# A nanobody against a metal-sulfur cluster assembly factor

The binder covers one face of a helix, a neighbouring strand and the loop that joins them on its target, a metal-sulfur cluster assembly factor.

Target sequence: MGEEAKGEEAIRKAIMEALSSVKDPEFGVDIVNLGLIYGVDIDIATKKANIRITMTTPTCPFAGQILMDVQEKLEKIEELDEIHVELVWDPPWSADMMSEEAKTMLGAL

Starting nanobody: QVQLVESGGALVQPGGSLRLSCAASGFTRYNSLMRWYRQAPGKEREWVAGMISYLGVTSYEDSVKGRFTISRDDARNTVYLQMNSLKPEDTAVYYCNVRAKHSYWGQGTQVTVSS

Predicted structure:
């Protein structure tokens, strides 16, 4: 029981680290700091994860590239057998969802 | 056990077309990223195209965008790469790749574009 919760926490950390390595080519900021990750759902028993992700706009020309990179990096997590990515639009993304670090970086430009 | 077999490579003239196939066996579920890579003599293997079928997402290397189309026939467990307007620089061995828990590769199929 504590081992299962500790295992889920470790997997969640690995997922967030992998997602932090995925950059939006338009902004040059990783998708975690950009506020694109709406949720991470882990099912330890089936070794599956569902990642809810949005884009800055519905017409983002880099959406396919970003989603491919996400899938590829998360597939390397050995503790998981299956990764599903869910593209979601509610609530619509806004700049307020960025981390303070990302807002500073983009504002300084 | 997952096995991938590429086919369809041939010698063609510039401007020609080819369709590569990648037949998968031993794998019963395709929620994975499907990719095509190529390797020209003396070069590193490079990514060409990919798709995530359950999302309806495709992506392409810039040099093939508009000329190549990746697709999948779920009933036949087969991934295709339609290559149009072929150029000499497209000459390479083409590999398909499927990743689930492990990464699986085919043996490759040779495409040669020569005038």
């Amino acid at each position: 029981m504590g081992e299962e919760a500790k295992g889920e926490e470790a997997i969640r950390k690995a997922i967030m680290e992998a997602l932090s390595s995925v950059k939006d080519p338009e902004f040059g900021v990783d998708i975690v700091n950009l506020g694109l990750i709406y949720g991470v759902d882990i099912d330890i028993a089936t070794k599956k994860a569902n990642i809810r992700i949005t884009m800055t706009t519905p017409t983002c020309p880099f959406a396919g590239q970003i989603l491919m990179d996400v899938q590829e990096k998360l597939e390397k997590i050995e503790e998981l057998d299956e990764i599903h990515v869910e593209l979601v639009w509610d609530p619509p993304w806004s700049a307020d969802m960025m981390s303070e670090e990302a807002k500073t970086m983009l504002g300084a430009l | 056990q997952v096995q991938l077999v590429e086919s369809g490579g041939a010698l063609v003239q510039p401007g020609g077309s080819l369709r590569l196939s990648c037949a998968a066996s031993g794998f019963t579920r395709y929620n994975s990223l499907m990719r095509w890579y190529r390797q020209a003599p003396g070069k590193e293997r490079e990514w060409v195209a990919g798709m995530i079928s359950y999302l309806g997402v495709t992506s392409y290397e810039d040099s093939v965008k508009g000329r190549f189309t990746i697709s999948r026939d779920d009933a036949r467990n087969t991934v295709y790469l339609q290559m149009n307007s072929l150029k000499p620089e497209d000459t390479a061995v083409y590999y398909c790749n499927v990743r689930a828990k492990h990464s699986y590769w085919g043996q490759g199929t040779q495409v040669t574009v020569s005038s």

The target's helix presents G64, L67, M68, Q71, E72, E75 and K76, the loop runs from I77 to D81, and the strand from E82 to V85. Numbering is sequential along each chain, not by an antibody scheme. All structures and effects on binding described here come from computer prediction, not from experiment.

## The helix face

The first candidate is L33M/L55F. In the binder, L33 of CDR1 rests on the target's M68 and E72, and L55 of CDR2 on V85. The modelled interface deteriorates sharply, and no reliable binding position emerges. Either site may need leucine's shape, but the paired edits cannot tell us which.

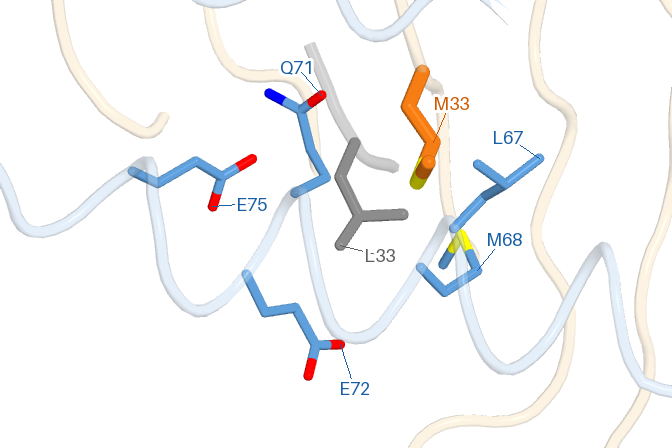
L33M beside target L67, M68, Q71, E72 and E75, with the old side chain gray, the new one orange and target residues blue. Here and below, any dashes link polar atoms that lie close in one sampled model; the text follows the consensus of the predictions, so the two can differ.

R99L replaces a CDR3 arginine that lies against the target's K76. Predicted affinity rises, and this becomes the best design so far. L99 settles against E72 and E75, while the binder's S32 reaches Q71 and I52 reaches L67. Leucine probably suits the glutamates' carbon stems, and it removes a positive charge from beside a lysine.

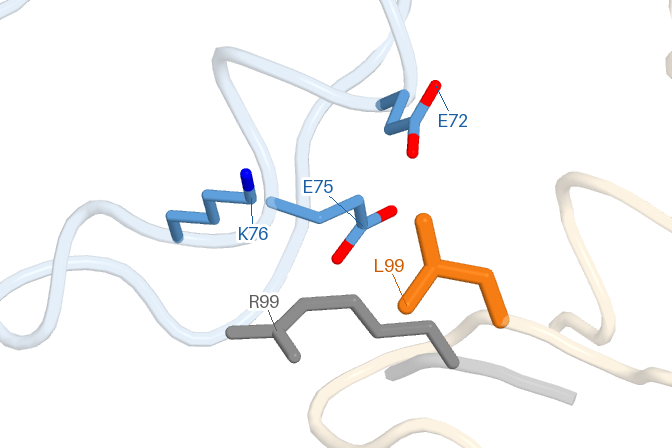
R99L with target E72, E75 and K76.

## CDR2 between helix and strand

G50K/Y54D alters two CDR2 residues. G50 only grazes the target's M68, whereas Y54 lies against Q71, H84 and V85 and hydrogen-bonds to Q71 and the V85 backbone. The predicted loss is large, with no dependable pose. Aspartate is probably too short to replace tyrosine, and lysine may crowd position 50.

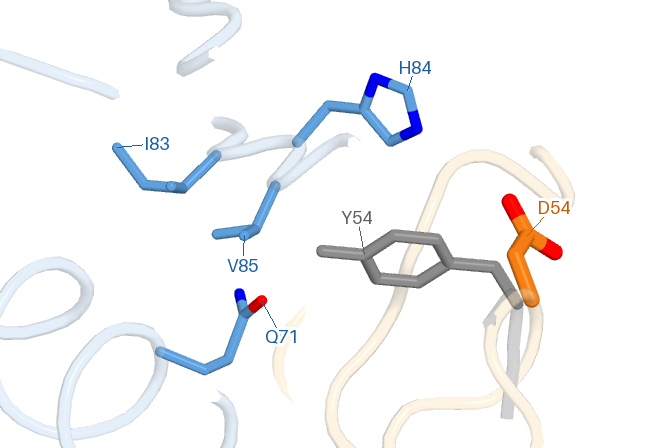
Y54D with target Q71, I83, H84 and V85.

G50L changes that glycine near M68 on its own. The candidate ranks far lower and cannot be placed with confidence. Even an uncharged side chain is costly here, which suggests tight space or a backbone that needs glycine.

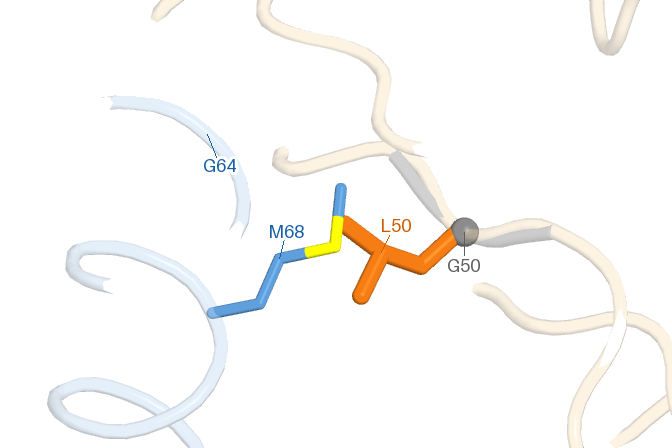
G50L, laid onto the earlier design's pose, with target G64 and M68.

## The acidic rim and the helix beside it

A100R lengthens a CDR3 residue that just brushes the target's E75. The ranking is essentially unchanged, and the edit is not kept. R100 hydrogen-bonds to the D81 backbone, and the binder's K101 gains a backbone-to-backbone bond with E75. Such exposed bonds may do little more than replace bonds to water.

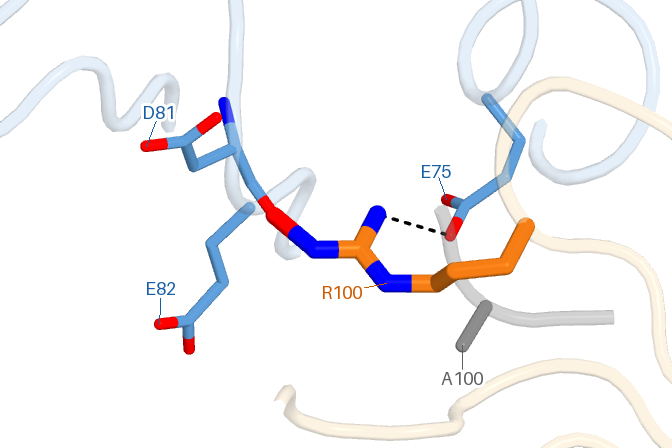
A100R with target E75, D81 and E82.

In Y30I/G50R/L55I, the outgoing residues are CDR1's Y30, at the fringe of the target's E82, G50 near M68, and L55 against V85. The combination is predicted to impair binding severely, and its placement is uncertain. Filling position 50 is a plausible cause given G50L, though the other edits may contribute.

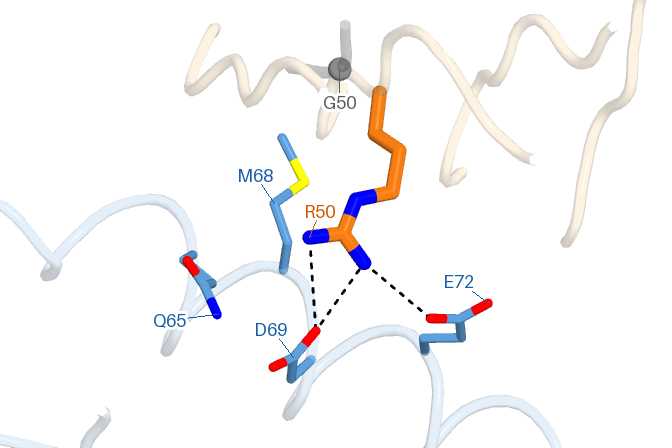
G50R with target Q65, M68, D69 and E72.

Y30V tests the tyrosine alone, with its marginal E82 contact. Predicted affinity holds level, so the best design so far stands. V30 has no lasting contact with the target, and the binder's S32 leaves Q71. The ring evidently contributes little.

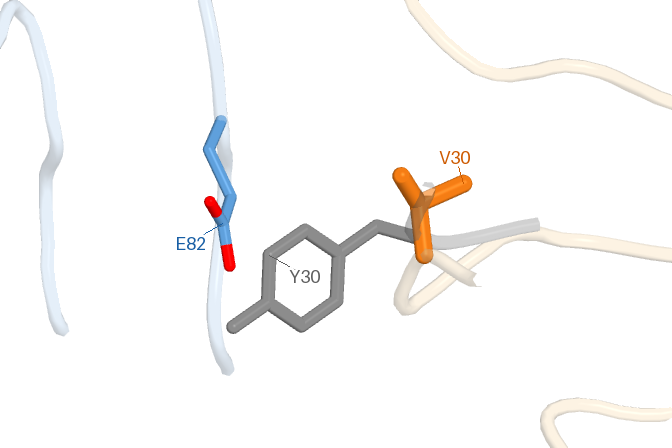
Y30V with target E82.

I52K/L99P/A100S involves binder I52 on the target's L67 and M68, L99 on E72 and E75, and A100 just beside E75. The modelled interface deteriorates badly, leaving no trustworthy pose. Lysine would put a charge on a hydrophobic patch, and proline could distort CDR3, but neither is tested separately.

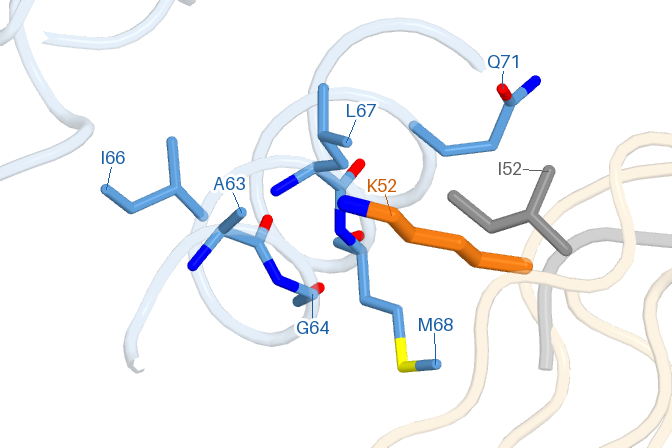
I52K, laid onto the earlier design's pose, with target A63, G64, I66, L67, M68 and Q71.

## CDR1 and the contacts around Q71

Y30R/L33P/Y54D replaces Y30 near the target's E82, L33 on M68 and E72, and Y54, which spans Q71 and the strand. Predicted affinity falls steeply. R30 finds no stable partner, P33 shifts to Q71, and D54 merely skims H84. The binder's N31 gains a bond to the I83 backbone, but S32 and S59 lose their helix contacts. Giving up both the leucine and tyrosine contacts probably explains much of the loss.

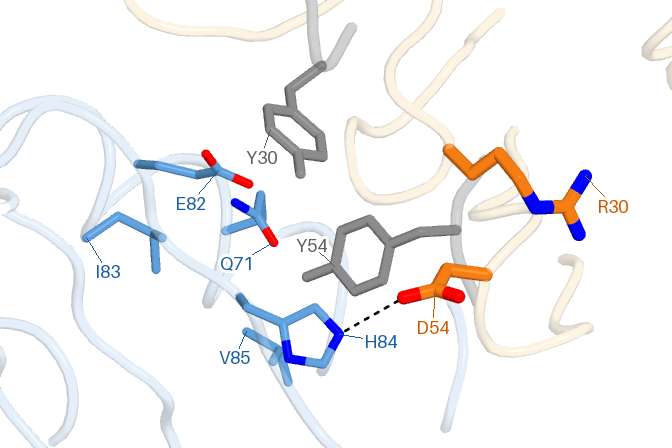
Y54D and Y30R with target Q71, E82, I83, H84 and V85.

Y30R/S32P/S103D again changes Y30 near E82, along with S32, which touches the target's Q71, and CDR3's S103, which makes no sustained contact. This candidate ranks higher, and all three edits are carried forward. P32 keeps the Q71 contact, neither R30 nor D103 engages steadily, and the binder's R29 gains a salt bridge to E75. Proline may stiffen CDR1 in a useful shape, although no single edit can be credited.

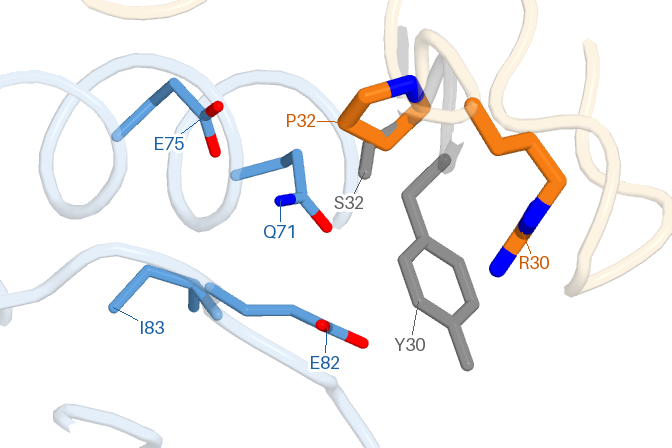
S32P and Y30R with target Q71, E75, E82 and I83.

Next comes I52M/V57H/K101N. Binder I52 covers the target's L67, M68 and Q71, V57 sits over G64, and K101 lies along E78 while hydrogen-bonding to the I77 and L80 backbones. The result is a large predicted loss. M52 extends to V85, H57 moves to L67 and L87, and N101 stays by E78 but trades those bonds for a backbone bond with E75. The binder's P32 and Y54 both lose Q71, so the altered CDR2 side chains may disturb the seating, while asparagine probably lacks lysine's reach.

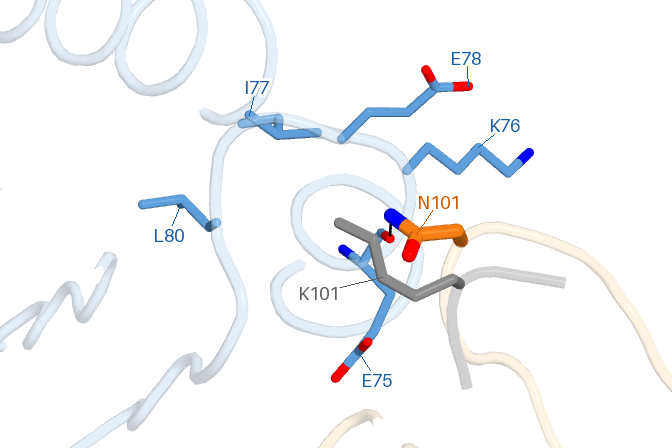
K101N with target E75, K76, I77, E78 and L80.

## Polar contacts on strand and helix

Y54L puts an aliphatic side chain where tyrosine touches the target's Q71, H84 and V85 and bonds to Q71 and the V85 backbone. It ranks much lower. L54 holds no consistent contact, and the binder's P32 comes off Q71, though K101 gains a salt bridge to D81. Hydrophobicity alone seems insufficient to span helix and strand.

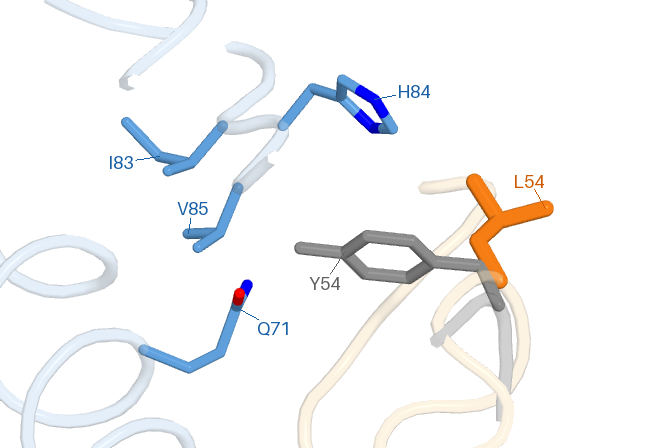
Y54L with target Q71, I83, H84 and V85.

P32D/R35A removes the binder's proline on Q71 and the arginine that forms a salt bridge with the target's E72. Predicted affinity falls. Neither replacement stays in contact, and L99 loses E75, while A100 and D103 pick up polar links to K76. Both edits make the binder more negative opposite an acidic helix, which is likely unfavourable.

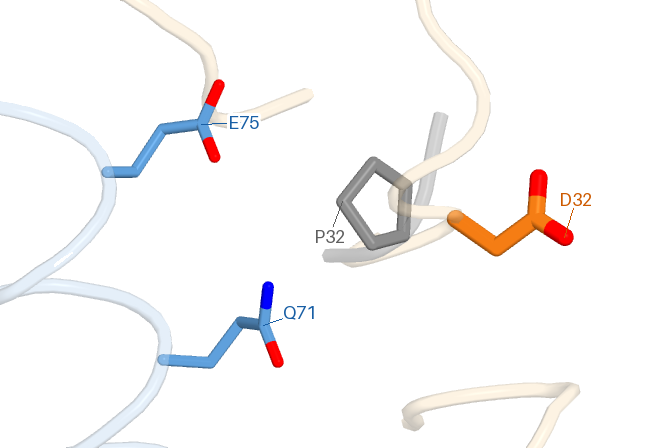
P32D with target Q71 and E75.

Y54F keeps the ring that lies against Q71, H84 and V85 but deletes its hydrogen-bonding hydroxyl. This is predicted to impair binding, though less than Y54L. F54 retains only the H84 contact, and both hydrogen bonds disappear. The ring seems to supply part of the fit, with the hydroxyl fixing it between helix and strand.

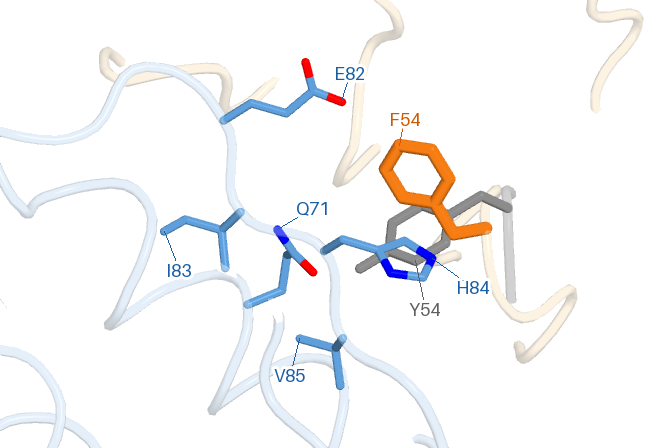
Y54F with target Q71, E82, I83, H84 and V85.

## Around E75 and M68

N31I/A100V enlarges the hydrophobic surface at two binder positions: N31 has no regular target contact, and A100 lightly touches E75. The modelled interface improves, making this the best design so far. I31 remains out of contact and V100 still only grazes E75, but the binder's R29 switches its salt bridge from E75 to D81, and V57 gains L67. The edited residues' own contacts do not explain the gain, which may reflect altered loop shape.

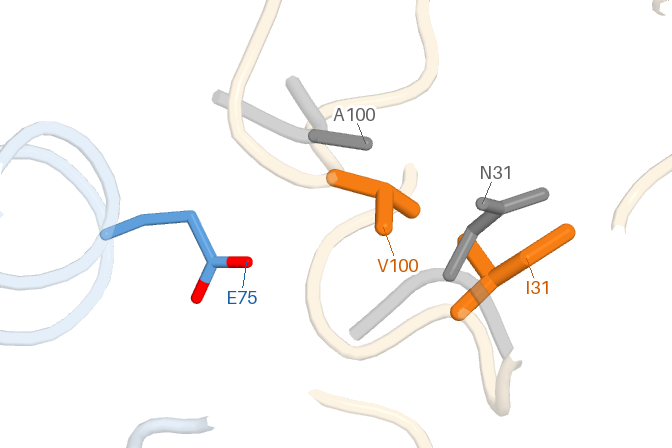
A100V and N31I with target E75.

L33P/G50R/T58I replaces L33 on the target's M68 and E72, G50 near M68, and CDR2's T58, which brushes G64 and M68. The candidate ranks lower and is set aside. P33 meets Q71, E72 and E75, R50 lies on M68 and forms a salt bridge with E72, and I58 scarcely reaches M68. The binder's R29 loses D81, and P32 loses Q71. Arginine can therefore fit at position 50 here, perhaps because proline frees space, but the new contacts apparently do not repay those lost.

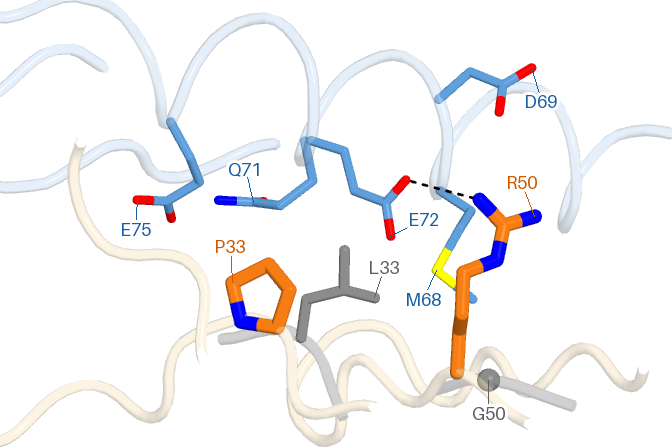
L33P and G50R with target M68, D69, Q71, E72 and E75.

## What the target wants

The best design overall carries Y30R/N31I/S32P/R99L/A100V/S103D. It ranks far higher than the starting nanobody, and its interface is predicted with confidence.

Final sequence: QVQLVESGGALVQPGGSLRLSCAASGFTRRIPLMRWYRQAPGKEREWVAGMISYLGVTSYEDSVKGRFTISRDDARNTVYLQMNSLKPEDTAVYYCNVLVKHDYWGQGTQVTVSS

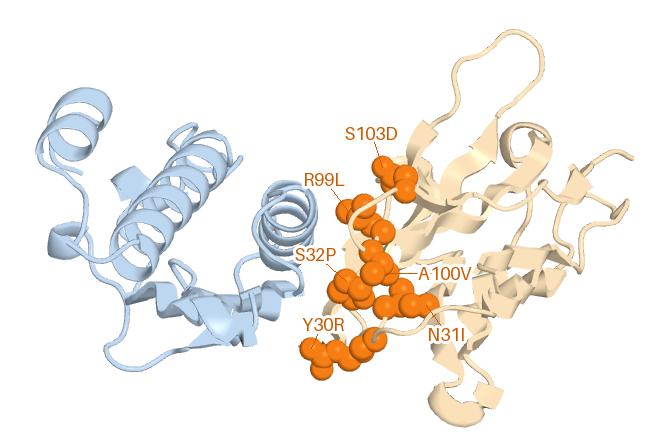
The whole final complex, with the target pale blue, the binder pale orange and side chains that differ from the start as orange spheres.

The predictions favor nonpolar cover along the helix: binder L33 on M68 and E72, I52 on L67 and M68, V57 on G64 and L67, P32 on Q71, and L99 on E72 and E75. At the strand, they favor L55 against V85 and, most clearly, tyrosine at 54, whose ring and hydroxyl link Q71 to H84 and V85.

Around this core, the modelled interface uses long, positive side chains. Binder R35 pairs with E72, R29 with D81, and K101 bonds to the backbone of E75, I77 and L80. In the final model R30 also reaches E82 and H84, contacts that were not steady when it was introduced.

The predictions argue against replacing Y54, adding bulk at G50 or keeping arginine at 99 beside the target's K76. On the weaker evidence of combined edits, they also discourage replacing L33, putting a charge at 52, and making the binder more negative where it faces Q71 and E72.